Small ribosomal subunit protein bS6, from Bacillota, is the target.

Target sequence: MKKYEVMMIVNASLDEAQVDALEKRLFASVTDNNGTIDKIDDWGVRDFAYEIDHMKKGHYIVVNLTANNEGIEEFQRLCRINNSVIRIMVVKTESEK

Starting nanobody, with residues numbered sequentially along the chain: EVQLQASGGGLVQAGGSLRLSCAASGRTRGIKQMAWFRQAPGKEREFVTAIYLVLDTTSYTDSVKGRFTISRDNAKNTVYLEMNSLKPEDTAVYYCATAFILDKAGAGEESAYDYWGQGTQVTVSS

Co-folded model of the target and the binder:
Amino acid sequence: MKKYEVMMIVNASLDEAQVDALEKRLFASVTDNNGTIDKIDDWGVRDFAYEIDHMKKGHYIVVNLTANNEGIEEFQRLCRINNSVIRIMVVKTESEK
Amino acid sequence: EVQLQASGGGLVQAGGSLRLSCAASGRTRGIKQMAWFRQAPGKEREFVTAIYLVLDTTSYTDSVKGRFTISRDNAKNTVYLEMNSLKPEDTAVYYCATAFILDKAGAGEESAYDYWGQGTQVTVSS
Repeated sequence: MKKYEVMMIVNASLDEAQVDALEKRLFASVTDNNGTIDKIDDWGVRDFAYEIDHMKKGHYIVVNLTANNEGIEEFQRLCRINNSVIRIMVVKTESEK
Repeated sequence: EVQLQASGGGLVQAGGSLRLSCAASGRTRGIKQMAWFRQAPGKEREFVTAIYLVLDTTSYTDSVKGRFTISRDNAKNTVYLEMNSLKPEDTAVYYCATAFILDKAGAGEESAYDYWGQGTQVTVSS
């Protein structure tokens, strides 16, 4: 199991219930592979420095999670195919020595 | 701003049960974590249980595992504490608290929580 920090940028037009449903779908891939969601820090809607796909803003969520290779790969795959996920950035935060 | 109203406390005999409620109002959008703490007379306030709202996972202090259950309604504005097999040492003022950051490792720290309810008294007679 390795620790990751993920910054997710999701569609700014999603309401609270839609964000919750999206989070449940995406994070289930981690927990179904025996991982955990350790921290969620929701930064809210923020402006982009430039337009992305005709959008000027996104909803930024920073997540710390623990996952094996299968869990993080499935999480990334689900994010790539989801129309509401604009971008993710994944960084390992420990266990790389 | 969030206002929390804890209720459901009372006097009960040992072995009895109570259900506490914590209703949140105001700007409740974005609450990620809700918890119950308690403070017995002459003691420091201590962590009892938390619910982590995205997946509704939970954690409990050891002394209440198997006896207490935290849950919430689907509206995410109310959390409950079902207390069974109550013991005199469970006597305390019970406080609910909310946080906008989900942080499981820090869930037992009072500083992890942004808003607090006024508390509700639970008294368990022997």

Every structure and every verdict on binding below is computed from a modeled interface; none is a laboratory measurement.

## Round 1: Phe100Val

The substitution is Phe100Val, in CDR3 of the binder. It ranks lower than the reference, which stays as it was. Phe100 has no lasting contact with the target in the reference, and the model does not settle on a placement for Val100. The contacts therefore do not explain the result. One possible reading is that the smaller, non-aromatic side chain supports the CDR3 loop less well.

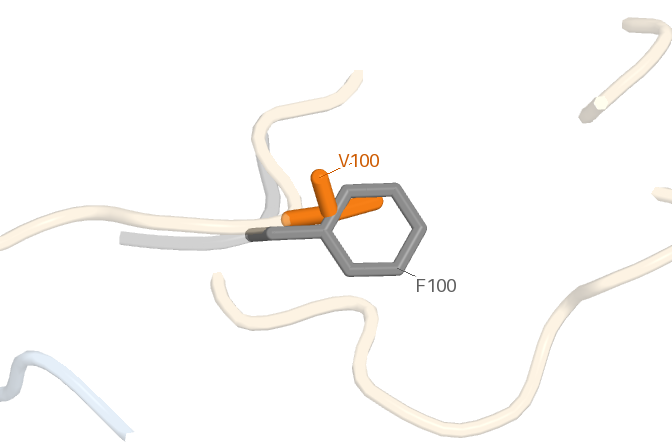
Phe100Val, laid onto the earlier design's pose, with the old side chain in gray and the new one in orange; target residues are colored blue in these views, but none lies close enough to be drawn here. Only one of the repeated predictions is pictured each time, with dashes for its possible hydrogen bonds; the discussion ignores those that don't recur across predictions.

## Round 2: Lys104Asp

Further along CDR3, the substitution is Lys104Asp. Predicted binding is reduced, and the reference is kept. In the reference, Lys104 pairs backbone to backbone with the target's Asp38, on a strand. No reliable position emerges for Asp104. A likely reason is charge: the substitution sets a negative side chain near the negative Asp38.

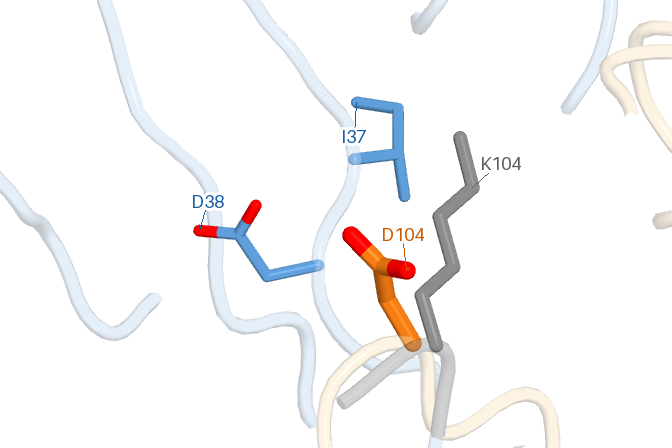
Lys104Asp, shown with target residues Ile37 and Asp38.

## Round 3: Arg29Pro and Lys32Tyr

Two CDR1 substitutions arrive together, Arg29Pro and Lys32Tyr. The pair ranks worse than the reference, which does not change. Before, Arg29 rests against the target's Glu16 and Lys32 forms a salt bridge with the target's Glu23, both on helices. Neither new residue is placed with confidence. The pair removes two positive charges facing an acidic surface, which may contribute, but the round cannot say which substitution matters more.

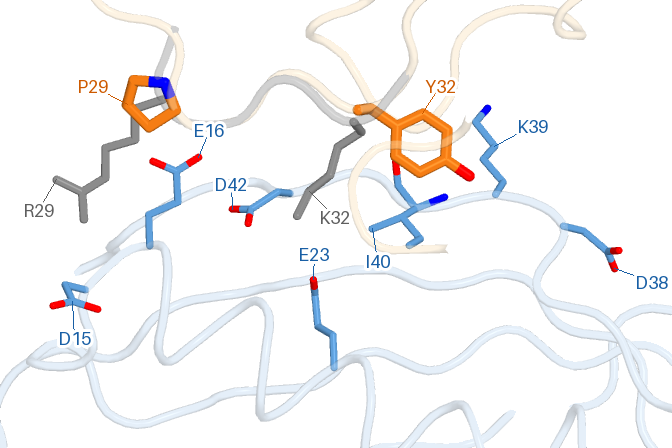
Arg29Pro and Lys32Tyr, laid onto the earlier design's pose, with target residues Asp15, Glu16, Glu23, Asp38, Lys39, Ile40 and Asp42.

## Round 4: Ile101Phe

The substitution is Ile101Phe, in CDR3. The variant ranks lower, so the reference remains in place. Ile101 sits against the target's Lys39 and Asp41, on a strand, whereas Phe101 has no dependable pose. The larger aromatic ring is probably too bulky for the space that isoleucine fills.

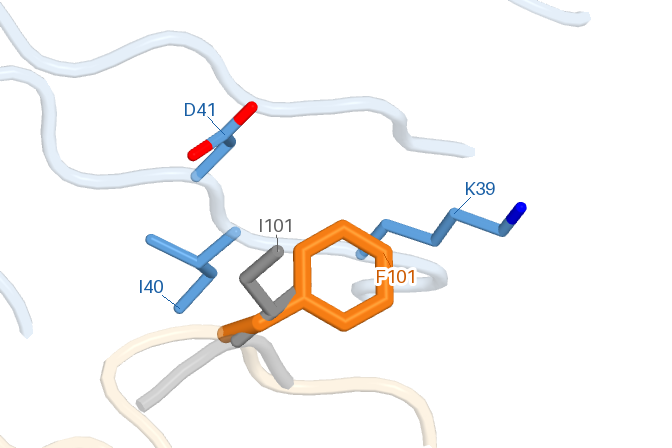
Ile101Phe, shown with target residues Lys39, Ile40 and Asp41.

## Round 5: Val54Glu

In CDR2, the substitution is Val54Glu. Predicted binding is reduced, and the reference carries on unaltered. Val54 nestles against the target's Glu23, Phe27 and Ile40, a mostly greasy spot with an acid at its edge. The modeled position of Glu54 is uncertain. A charged side chain suits Phe27 and Ile40 poorly, and its negative charge would probably be unwelcome beside Glu23.

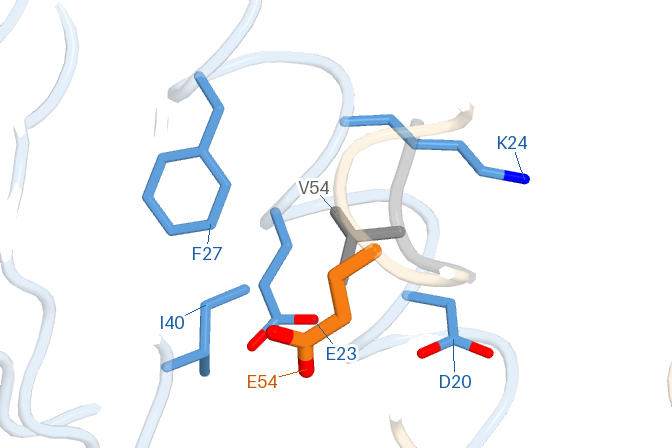
Val54Glu, laid onto the earlier design's pose, with target residues Asp20, Glu23, Lys24, Phe27 and Ile40.

## Round 6: Lys32Arg and Ile101Asn

This round joins Lys32Arg in CDR1 with Ile101Asn in CDR3. Together they rank worse than the reference, which is retained. Lys32 had its salt bridge with the target's Glu23, and Ile101 its packing on the target's Lys39 and Asp41; neither replacement has a trustworthy pose. Arginine keeps the positive charge, while asparagine swaps a greasy side chain for a polar one, so the second change looks the more disruptive. That is only an inference, because the two are not separated here.

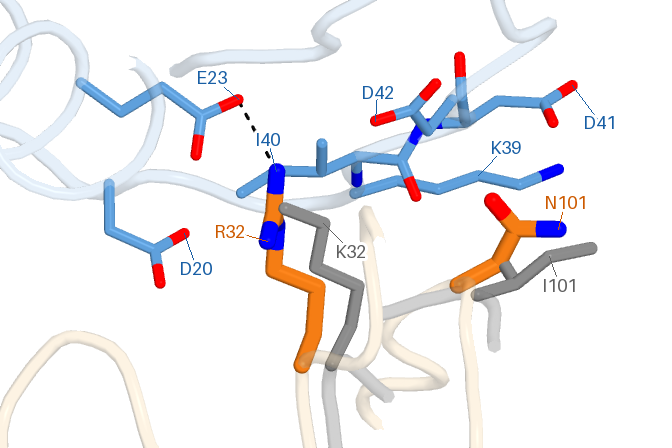
Lys32Arg and Ile101Asn, shown with target residues Asp20, Glu23, Lys39, Ile40, Asp41 and Asp42.

## Round 7: Gly30Arg and Leu53Val

Gly30Arg in CDR1 is combined with Leu53Val in CDR2. The pair ranks higher and becomes the new reference. Gly30 had offered only a backbone hydrogen bond to the target's Glu16; the side chain of Arg30 now hydrogen-bonds to the backbone of the target's Asp42. Leu53 had grazed the target's Lys24, and Val53 has no steady contact.

Elsewhere, Leu55 now packs on the target's Ile37, and Asp56 forms a salt bridge with Lys24. Arg72 no longer lies near the like-charged Lys24, though Leu102 gives up its packing on Lys39. A positive side chain plausibly suits this acidic part of the target, but the gain belongs to the pair.

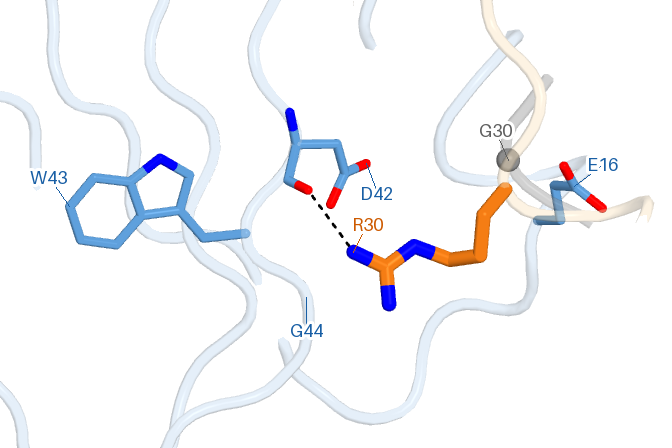
Gly30Arg, shown with target residues Glu16, Asp42, Trp43 and Gly44.

## Round 8: Asp103Asn

The substitution is Asp103Asn, in CDR3. Predicted binding is essentially unchanged, and the reference is not replaced. Asn103 keeps the packing on the target's Lys39 that Asp103 had. Leu102 regains contact with Lys39, while Leu55 loses Ile37 and Asp56 loses its salt bridge with Lys24. Because the two side chains are similar in size, the negative charge at position 103 seems to matter little.

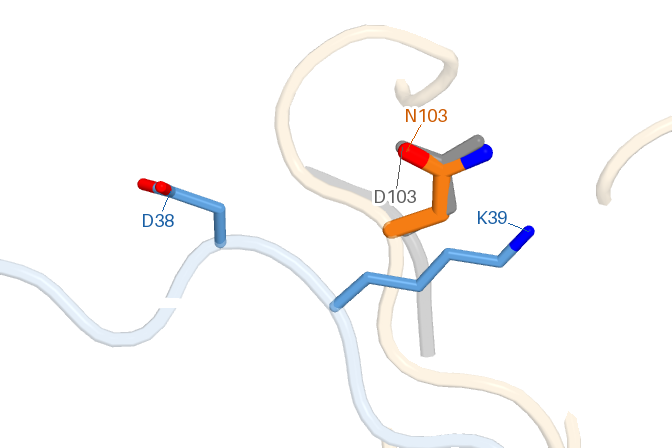
Asp103Asn, shown with target residues Asp38 and Lys39.

## Round 9: Lys32Leu

Back in CDR1, the substitution is Lys32Leu. It ranks far worse, and the reference stands. In the current reference, Lys32 packs on the target's Asp42 and forms a salt bridge with it; Leu32 is left without a confident placement. Leucine can neither pair with an acid nor hydrogen-bond through its side chain, a likely handicap among the target's Asp20, Glu23 and Asp42.

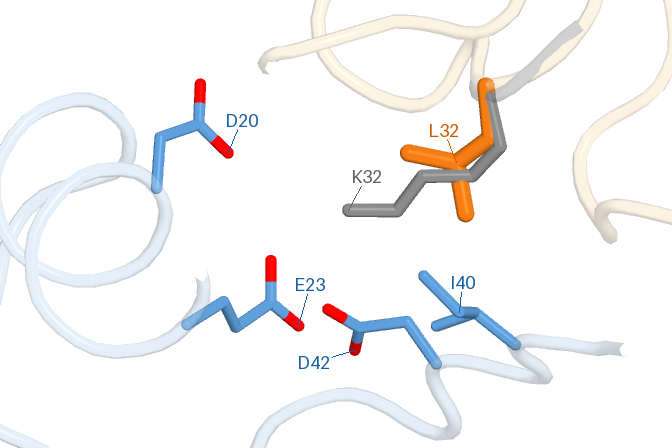
Lys32Leu, laid onto the earlier design's pose, with target residues Asp20, Glu23, Ile40 and Asp42.

## Round 10: Arg29Tyr and Asp103Glu

Arg29Tyr in CDR1 is paired with Asp103Glu in CDR3. The variant ranks about level with the reference, which is not updated. Tyr29 still packs on the target's Glu16, and Glu103 still packs on its Lys39. The backbone pairing between Lys104 and the target's Asp38 drops out of the model, without a visible cost in rank. The preserved side-chain packing is probably why so little changes.

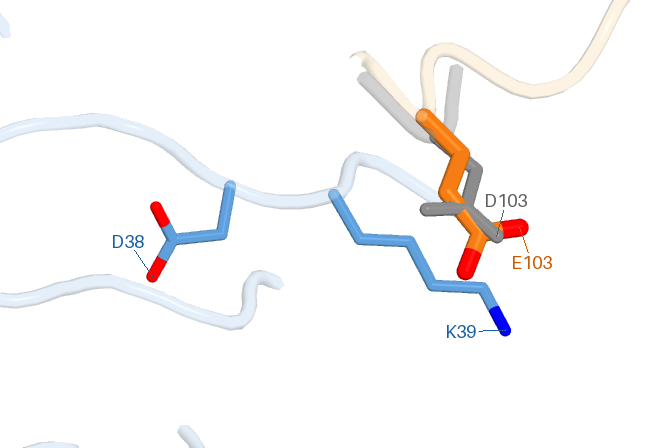
Asp103Glu, shown with target residues Asp38 and Lys39.

## Round 11: Ile101Tyr and Leu102Ser

Two neighbors in CDR3 change at once, Ile101Tyr and Leu102Ser. Predicted binding is greatly reduced, leaving the reference as before. Ile101 covers the target's Lys39 and Asp41; Leu102 packs on the target's Ile40 and pairs with its backbone. The model gives no firm position for either replacement. Serine is small and polar, a weak substitute for leucine against Ile40, yet the share of each substitution stays unknown.

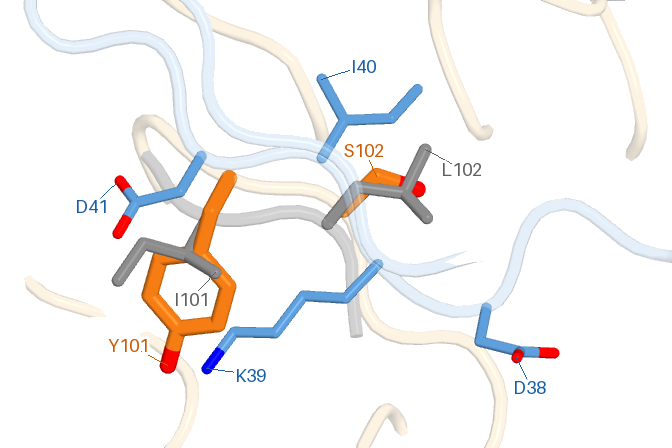
Ile101Tyr and Leu102Ser, shown with target residues Asp38, Lys39, Ile40 and Asp41.

## Round 12: Leu102Pro

The substitution is Leu102Pro alone. It ranks far worse than the reference, which is kept. Leu102 contributes both packing on the target's Ile40 and a backbone-to-backbone hydrogen bond with it, and Pro102 cannot be placed confidently. Proline's smaller side chain would probably fill the space against Ile40 less well.

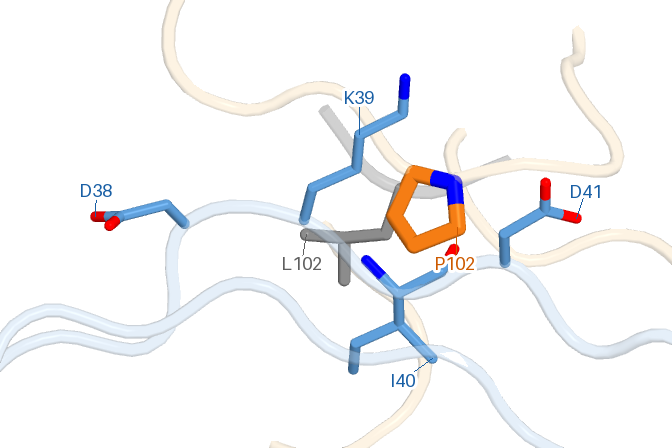
Leu102Pro, laid onto the earlier design's pose, with target residues Asp38, Lys39, Ile40 and Asp41.

## Round 13: Ile101Asn

Here Ile101Asn is made by itself. Predicted binding is much reduced, and the reference holds. The packing of Ile101 on the target's Lys39 and Asp41 has no confident counterpart in Asn101. Asparagine is polar where isoleucine is greasy, which probably costs it that packing.

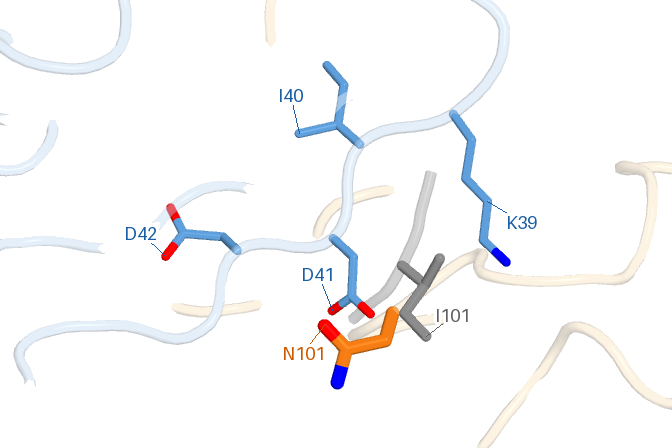
Ile101Asn, laid onto the earlier design's pose, with target residues Lys39, Ile40, Asp41 and Asp42.

## Round 14: Lys104Val

The substitution is Lys104Val, in CDR3. It ranks better and is carried forward as the new reference. Val104 makes the same backbone-to-backbone hydrogen bond with the target's Asp38 as Lys104 did, so the listed contacts do not account for the improvement.

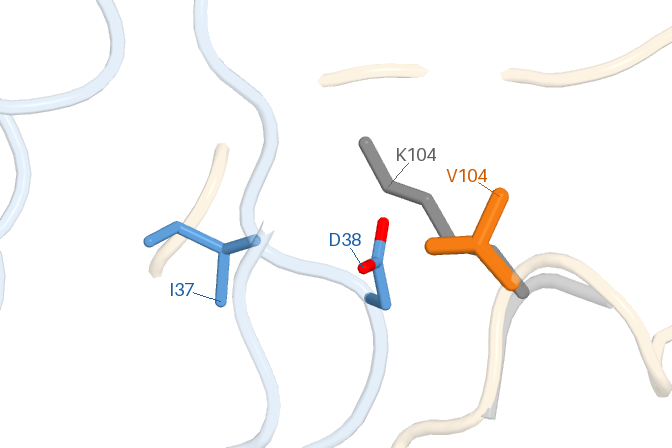
Lys104Val, shown with target residues Ile37 and Asp38.

## Round 15: Lys32Tyr

In CDR1, the substitution is Lys32Tyr, this time on its own. Predicted binding is greatly improved, and the variant becomes the reference. Lys32 had a salt bridge with the target's Asp20. Tyr32 instead hydrogen-bonds to the target's Glu23 and Asp42 and packs on Glu23, Ile40 and Asp42.

Its neighbors shift too: the side chain of Arg29 hydrogen-bonds to the backbone of Asp42 and leaves Glu16, while Arg30 packs on Glu16 and forms a salt bridge with Asp20. Tyrosine plausibly suits this mixed site because it offers both an aromatic ring and a polar hydroxyl.

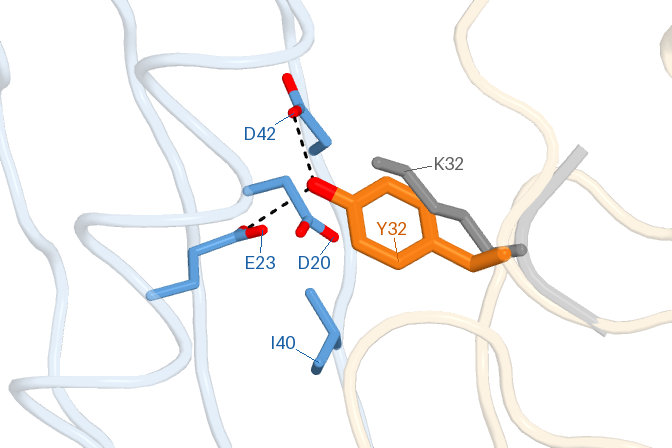
Lys32Tyr, shown with target residues Asp20, Glu23, Ile40 and Asp42.

## Round 16: Tyr32Phe and Leu55Tyr

Tyr32Phe in CDR1 comes with Leu55Tyr in CDR2. The pair ranks far worse, and the reference is unchanged. Phe32 still packs on the target's Ile40 and Asp42 but loses the hydrogen bonds to Glu23 and Asp42. Tyr55 leaves Ile37 for Lys24, Phe27 and Thr31, and its side chain hydrogen-bonds to the backbone of Lys24 and Ala28.

Also gone are Arg29's hydrogen bond to the Asp42 backbone, Val54's packing on Glu23 and Asp56's salt bridge with Lys24. Phenylalanine lacks tyrosine's hydroxyl, a probable part of the loss, though Leu55Tyr may share the blame.

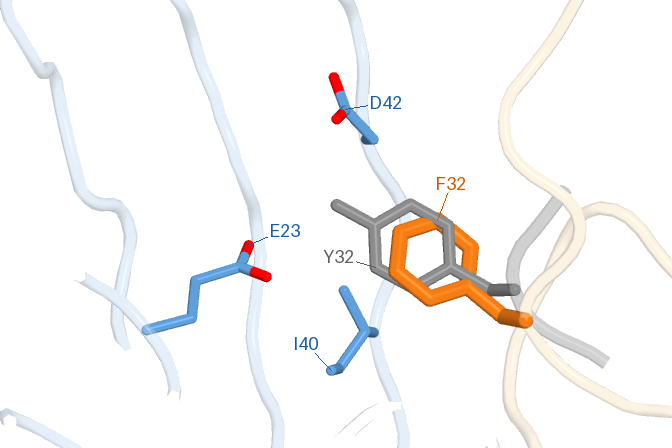
Tyr32Phe, shown with target residues Glu23, Ile40 and Asp42.

## What this target wants from a binder

The best design overall is the one from Round 15. It carries Gly30Arg, Lys32Tyr, Leu53Val and Lys104Val, and it ranks far better than the starting nanobody.

Final design: EVQLQASGGGLVQAGGSLRLSCAASGRTRRIYQMAWFRQAPGKEREFVTAIYVVLDTTSYTDSVKGRFTISRDNAKNTVYLEMNSLKPEDTAVYYCATAFILDVAGAGEESAYDYWGQGTQVTVSS

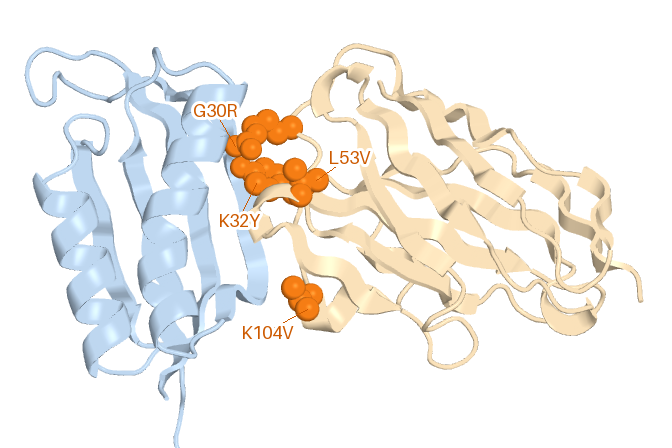
The whole final complex, with the target in pale blue, the binder in pale orange and the side chains that differ from the start as orange spheres.

In CDR1, the predictions favor side chains that can answer the acids Glu16, Asp20, Glu23 and Asp42. Tyrosine is the best residue tried at position 32; leucine ranks far worse, and phenylalanine does too, though only alongside Leu55Tyr. Arginine at 30 forms salt bridges in the final model, but it arrived with Leu53Val. Position 29 appears to accept arginine or tyrosine, while proline there was tried only in a losing pair.

In CDR2, valine at 54 is favored over glutamate against Glu23 and Phe27. Leu55 packs on Ile37, and Asp56 pairs with Lys24; tyrosine at 55 remains in doubt because it was tested only with Tyr32Phe.

In CDR3, the predictions favor keeping Ile101 and Leu102 against the strand from Lys39 to Asp41. Polar asparagine and bulkier phenylalanine both rank lower at 101, as does proline at 102. Valine is preferred at 104, and aspartate is best avoided there. Position 103 looks tolerant. Phe100 is worth keeping over valine, although its contacts do not show why.